The target is a bacterial transcription activator effector-binding protein.

Target sequence: MSELALHIERLPRMHVATVRAVSATPEKDAWQKLRAWAEPRGLLRQPKLHPVFGFNNPGPAPGHSAYGYEFWIRVDPHSHPAGDVELKEFPGGLYAVTTCRLVSDPAGPLGEVWRRLWDQVQAGPYRWRRTHELEHPHDPLATDAVMVLDLYLPIEPCETPPEPPPSDPQGDPDAA

Starting binder sequence: MFELLSRKKKYTLRLENKKDIIKELSKVLTPETFELWVEEFTKAADKGEPSISFEIPANSAFKKEDILEKYQ

A model of the two together, with the target as the first chain:
């Protein structure tokens, strides 16, 4: 079984405009809010200068058909939020990152790619940093059929060394 | 747009294992989401329900999937 192609990236501290929706379809609802604010400002046409990130907030829970989704878009520090849009500072940090086509990715559906990223990180020298995992569209204006996401799993270094593979003999092949 | 992000997966968990489920979930949920899970499990258990059923988006299940499948 092939491992996912992943890399380690440090996201910088940045200022973001934020929107959030809580509903049965919060991803679509939050996107409508972000587009209404960001599109007239030209921000979505410059996705490298103004990257968009999305994440569940709050995450789904039993007994609730509604859950949350939040979008961030990087902005200049003096942007003027309006209505449901708030300005906040994102501290950045260390992430394990893989790329996923939303439709027909070779590694499987989006949930499976997230699961494989999680498993691969758990097997390496990092552990989950207890904050939001992020979905970053390369082109936020793409349709779902061609949407490409970078999946950002927040990580921190693991203090415990990785356990040796169980199939390797220990002590015998230590010839230099 | 973003319709595929909200595809859902269904779980039914047995509440006889509530304490173990909550302990494992505390390690993979953010604090705010964890408190929601504890509250709903507690409500169902206080009503005498033998299990709790729910759906979550598949892209939100990944950290907790082994836990959720174990206790079905």
């Amino acid at each position: 079984m092939s491992e996912l192609a992943l890399h380690i990236e440090r996201l910088p501290r940045m200022h973001v405009a934020t929107v959030r929706a809580v509903s049965a379809t919060p991803e679509k609802d939050a996107w409508q809010k972000l587009r209404a604010w960001a599109e007239p400002r030209g921000l979505l046409r410059q996705p490298k200068l103004h990257p968009v990130f999305g994440f569940n907030n709050p995450g789904p829970a039993p007994g609730h058909s509604a859950y949350g989704y939040e979008f961030w878009i990087r902005v200049d520090p003096h942007s003027h939020p309006a209505g449901d849009v708030e300005l906040k500072e994102f501290p950045g940090g260390l992430y394990a990152v893989t790329t996923c086509r939303l439709v027909s990715d070779p590694a499987g559906p989006l949930g499976e790619v997230w699961r494989r990223l999680w498993d691969q990180v758990q097997a390496g020298p990092y552990r989950w940093r207890r904050t939001h995992e992020l979905e970053h569209p390369h082109d936020p204006l793409a349709t779902d059929a061609v949407m490409v996401l970078d999946l950002y799993l927040p990580i921190e270094p693991c203090e415990t060394p990785p356990e040796p593979p169980p199939s390797d003999p220990q002590g015998d092949p230590d010839a230099a | 747009m973003f319709e595929l992000l909200s595809r859902k997966k269904k779980y039914t968990l047995r509440l006889e294992n509530k304490k173990d489920i909550i302990k494992e979930l505390s390690k993979v949920l953010t604090p705010e989401t964890f408190e929601l899970w504890v509250e709903e499990f507690t409500k169902a258990a206080d009503k005498g329900e033998p299990s709790i059923s729910f759906e979550i988006p598949a892209n939100s299940a990944f950290k907790k999937e082994d836990i959720l499948e174990k206790y079905q």

All structures and outcomes described here are computed rather than measured, with each effect on binding inferred from an assessment of the interface in a predicted complex.

With the starting binder as the template, the first variant carries F62H, and the predicted effect is negative. In the binder's third helix, F62 lies against target residues W114, R115, W118, E133 and L153. Histidine stays against W114 and R115 and forms a hydrogen bond to E133, but it no longer reaches W118 or L153. The new polar bond may be a poor exchange for that nonpolar contact in this template, although the contacts alone do not establish the cause. F62 is retained.

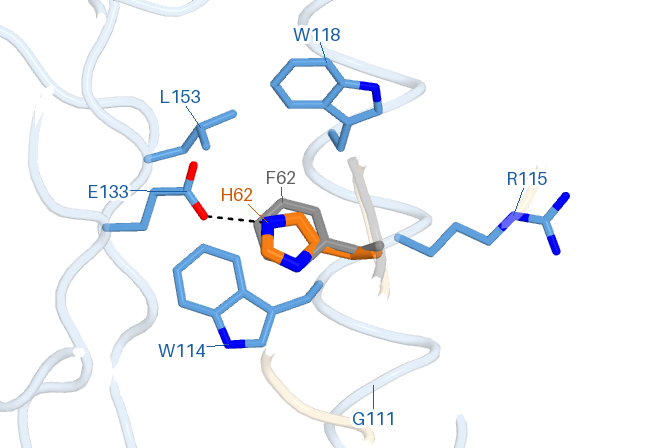
F62H is shown with the old side chain in gray, the new one in orange and target residues, including W114, R115, W118, E133 and L153, in blue. In every panel, a dashed line is a polar contact in that particular model; the text counts only contacts that most of the models share.

The change I52K, in the binder's second strand, has a strongly negative predicted effect. Isoleucine rests against P62 in a target loop, whereas the lysine variant cannot be placed on the target with confidence. A charged group is probably ill suited to the nonpolar face of the proline ring, and it may also disturb the binder's own fold. The template is unchanged.

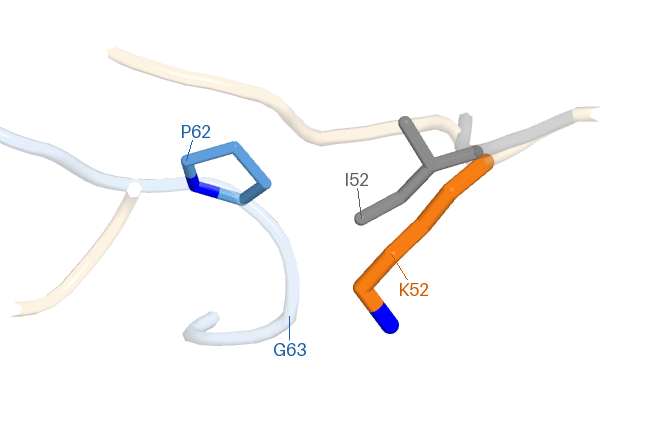
I52K is shown beside target P62 and G63, with the variant laid onto the template's pose.

For L29K, in the loop after the binder's first helix, the predicted effect is negative. The backbone of L29 forms a hydrogen bond to target R130, while lysine holds no consistent contact and the binder shifts its pose. Binder T33 loses target G59, and binder E40 stops packing against target H64. Near the binder's N-terminus, F2 gains target P137 and S6 gains target T25 and E27. Since the original bond involves the backbone, the side chain presumably acts indirectly, perhaps by shaping the loop. Leucine stays.

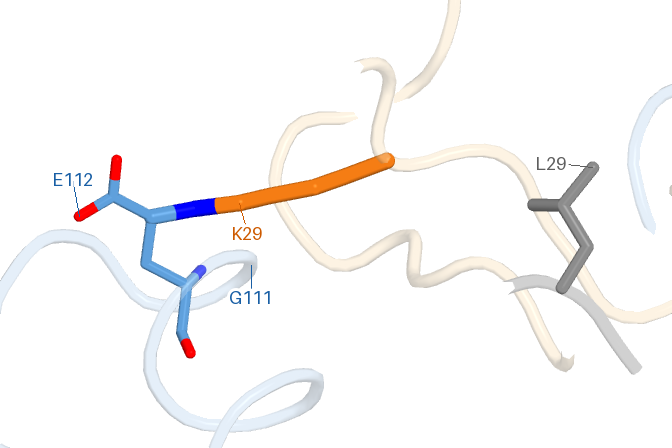
L29K is shown near target G111 and E112, with the old binder laid onto the new pose.

The change T33D, in the binder's second helix, has a strongly positive predicted effect. Threonine both touches target G59 and forms a hydrogen bond to its backbone, and aspartate keeps only the bond. Elsewhere, binder F2 gains contact with target P137, and binder L5 with target Y69. A carboxylate is a good acceptor for an exposed backbone amide, so aspartate may anchor this target loop more effectively and help the rest of the binder settle. This variant becomes the template.

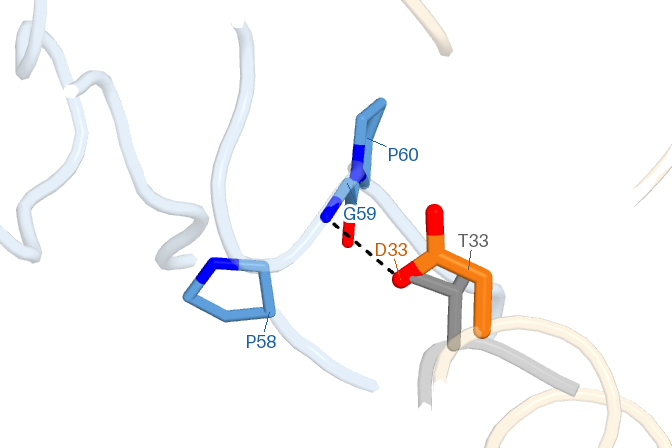
T33D is shown with target P58, G59 and P60.

On the new template, F62D is predicted to be roughly neutral. Of the phenylalanine's target partners, aspartate retains packing only with W114, adds G111 and sits close to the like charge of E133. The binder's N-terminus also rearranges: M1 exchanges target L141 and A142 for P137, P140 and M147, and F2 leaves target W31. Losing an aromatic ring and bringing two acids together would ordinarily be costly, and the contacts do not explain why aspartate is tolerated when histidine, on the earlier template, is not. The change is not carried forward.

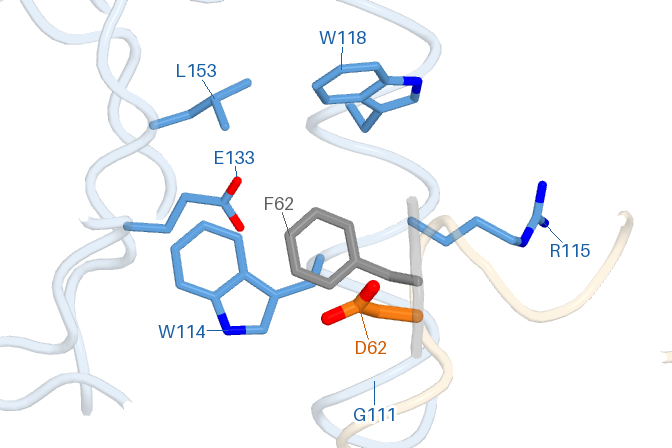
F62D is shown among target G111, W114, R115, W118, E133 and L153.

When L29K is made in the presence of D33, its predicted effect is strongly negative. The template still has the hydrogen bond from the backbone of L29 to target R130, but the variant yields no reliable binding arrangement. Lysine is thus disfavored in both backgrounds, consistent with a role for leucine in organizing this binder loop, and L29 is again retained.

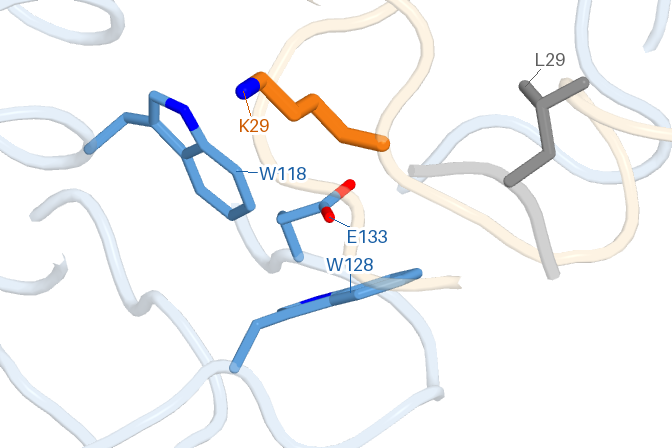
L29K is shown near target W118, W128 and E133, with the variant superimposed on the template's pose.

A strongly negative effect is predicted for K27I, in the binder's first helix. Lysine only grazes target W128, yet with isoleucine the binder's position on the target becomes uncertain. So marginal a contact does not account for the result. One possibility is that a nonpolar, β-branched residue destabilizes the helix or alters how it packs within the binder. The template keeps K27.

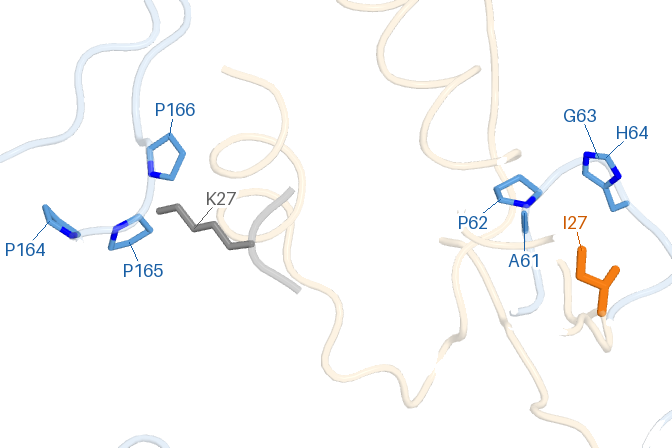
K27I is shown with target A61 to H64 and P164 to P166, with the variant laid onto the template's pose.

The predicted effect of F54Q, in the binder's second strand, is neutral. Phenylalanine lies against target P62, whereas glutamine extends along P60, A61 and P62 and forms a hydrogen bond to the backbone of H64. Binder S6 gains a bond to target E27, and binder K8 engages target A24 and Y67. In return, binder V28, I56 and N59 lose their packing with target W118, P60 and L110, respectively. The gains and losses plausibly cancel, and F54 remains in the template.

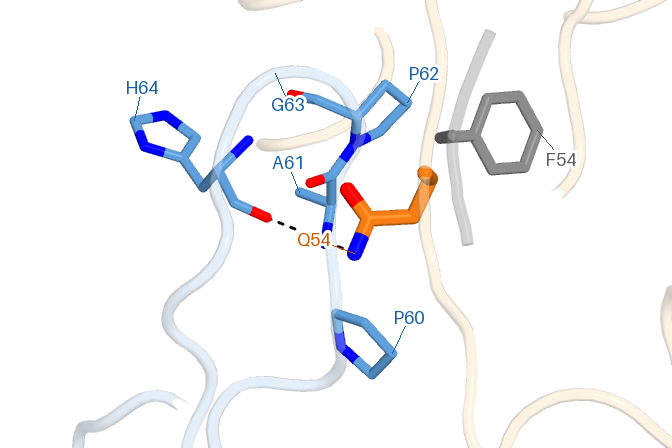
F54Q is shown along the target loop from P60 to H64.

With F41L, in the binder's second helix, the predicted effect is positive. Phenylalanine contacts target P62, while the smaller leucine has no persistent target partner in this variant. At the same time, binder T30 comes to rest against target W128. Because binder W37, I52 and F54 also gather around the same proline, reducing bulk while keeping a nonpolar side chain may let the binder seat more comfortably. F41L joins T33D in the template.

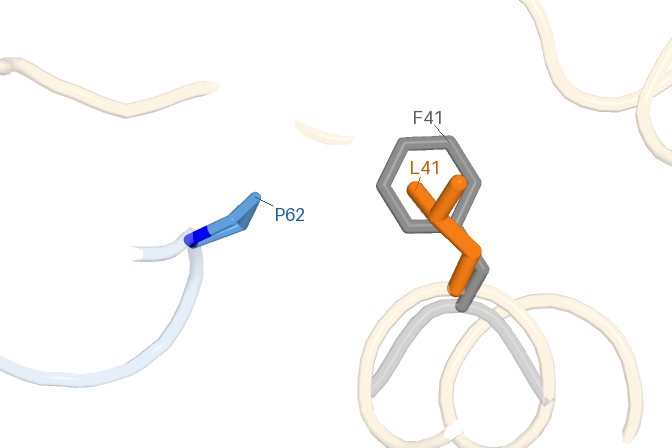
F41L is shown beside target P62.

The reversion D33T has a negative predicted effect. Threonine keeps the hydrogen bond to the backbone of target G59 and recovers its packing there. In the binder's third helix, E65 gains contact with target R115, while D66 comes near the like charge of target D119. That repulsion may contribute, but aspartate is preferred with either phenylalanine or leucine at binder position 41, which suggests that the nature of the hydrogen bond matters more than the added packing. D33 is kept.

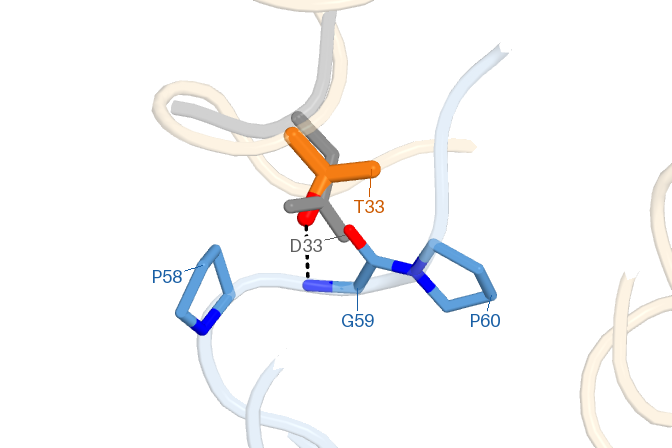
D33T is shown against target P58, G59 and P60.

A positive effect is predicted for E40G, also in the binder's second helix. Glutamate lies against target P62 and H64 and forms a hydrogen bond to the histidine, whereas glycine scarcely reaches either. Binder L36 now meets target P58, and binder K8 bonds to the backbone of target A24 and leans on Y67, although binder N59 loses target L110. Glycine usually destabilizes a helix, so the benefit may come from making room for the target loop and allowing better contacts elsewhere. The template now carries T33D, E40G and F41L.

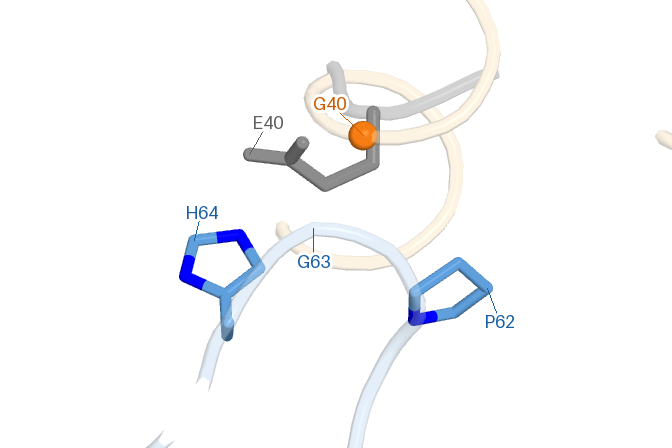
E40G is shown with target P62, G63 and H64.

The change F2A, in the binder's N-terminal loop, is predicted to be essentially neutral. Phenylalanine sits among target W31, F71, P137 and M147, and its backbone bonds to D144. Alanine instead lies by target E27 and K28. Binder M1 leaves target L141 and A142 to take up F71, P137 and a backbone bond to D144, while binder E3 loses its own bond to that residue. The flexible terminus appears to slide so that methionine stands in for the missing ring, which means the site may still need a nonpolar occupant. F2 is retained.

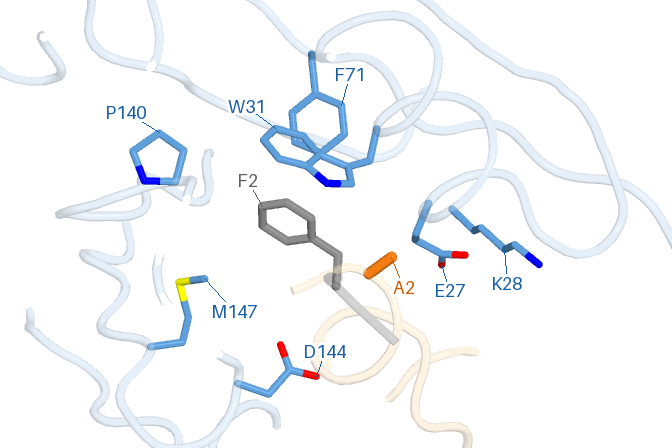
F2A is shown with target E27, K28, W31, F71, P140, D144 and M147.

For L36S, in the binder's second helix, the predicted effect is likewise neutral. Leucine contacts target P58 and H64, while serine only brushes A61 and H64. The leucine's packing therefore seems to contribute little, even though it is among the contacts that expand with E40G. The template stays as it is.

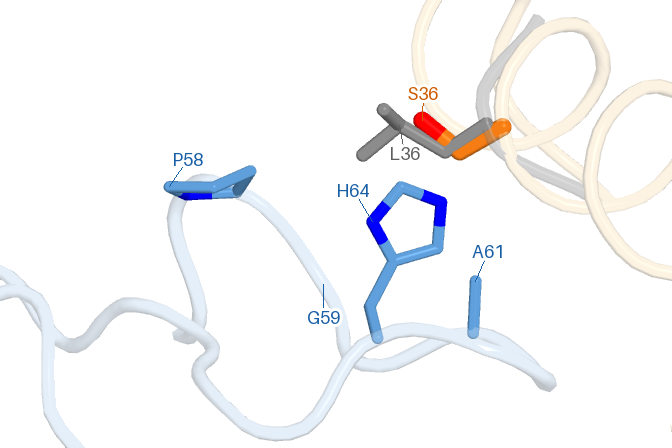
L36S is shown near target P58, G59, A61 and H64.

In the binder's second strand, I56W has a strongly negative predicted effect. Both side chains rest against target P60, and binder N59 even regains target L110, so the contacts offer no explanation. The much larger indole may strain the fit against the target loop or crowd neighboring binder residues, whereas compact, β-branched isoleucine is well suited to a strand. I56 is kept.

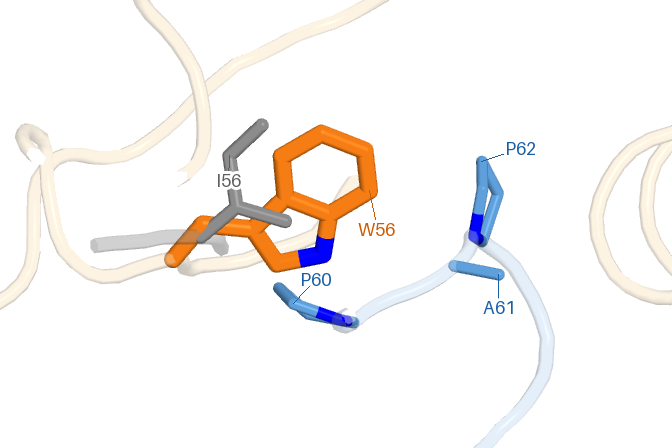
I56W is shown beside target P60, A61 and P62.

The variant carrying F62Y shows no appreciable predicted effect. Tyrosine preserves the ring's contacts with target W114, R115, W118 and E133, loses L153 and adds a hydrogen bond to E133. Binder N59 also gains a bond to target N56. As with histidine, a bond to E133 from this position brings no net advantage, possibly because the polar groups must give up water to form it. Phenylalanine remains in the template.

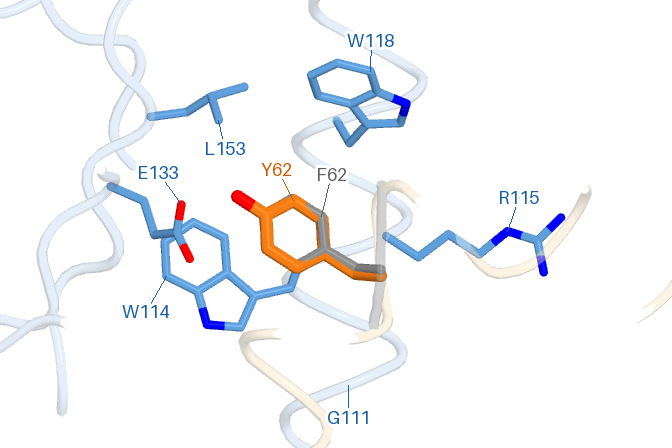
F62Y is shown among target G111, W114, R115, W118, E133 and L153.

For K8L, in the binder's N-terminal loop, the predicted effect is negative. Lysine forms a hydrogen bond to the backbone of target A24 and lies along Y67, and leucine maintains neither interaction. The site seems to suit a long, flexible side chain that offers both a hydrocarbon stem to the aromatic ring and a terminal donor to the backbone. Leucine is shorter and has no such donor, and K8 is retained.

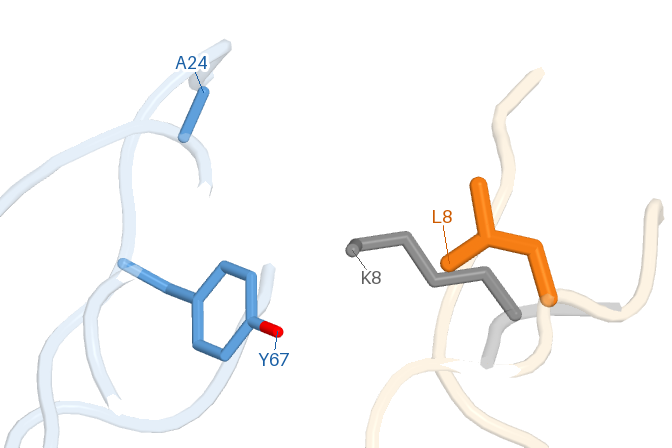
K8L is shown with target A24 and Y67.

The best design overall combines T33D, E40G and F41L. Relative to the starting binder, its predicted effect on binding is strongly positive, and its interface is modelled with confidence.

Final binder sequence: MFELLSRKKKYTLRLENKKDIIKELSKVLTPEDFELWVEGLTKAADKGEPSISFEIPANSAFKKEDILEKYQ

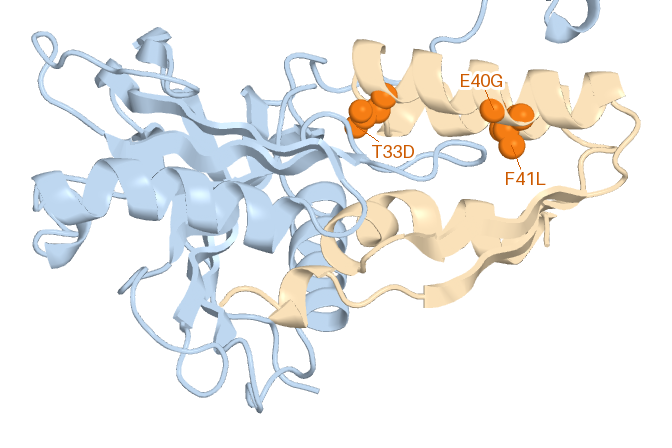
The whole final complex is shown with the target in pale blue, the binder in pale orange and the side chains that differ from the start as orange spheres.

The predictions favor a binder that fits around the target loop from P58 to H64 without crowding it. Binder D33 and W37 form hydrogen bonds to that loop's backbone, with aspartate preferred over threonine at position 33. Nonpolar side chains of moderate size cover its prolines: I56 meets target P60, while I52 and, in the final model, L41 meet target P62. Glycine is favored over glutamate at binder position 40, whereas positions 36 and 54 tolerate serine and glutamine, respectively.

Beyond this loop, the favored models place a nonpolar N-terminal residue, F2 or M1, against target F71 and P137, and a lysine at binder position 8 beside target A24 and Y67. The binder's third helix sets F62 against target W114 and W118, although tyrosine and aspartate each fare about as well. Its K63 and D66 form salt bridges with target E133 and R115, whose importance remains untested. The changes that the predictions disfavor include lysine in place of binder L29 or I52, tryptophan at position 56, histidine at position 62, and branched nonpolar residues in place of K8 or K27. A side chain with little direct target contact, as at binder positions 27 and 29, should not be assumed free to change.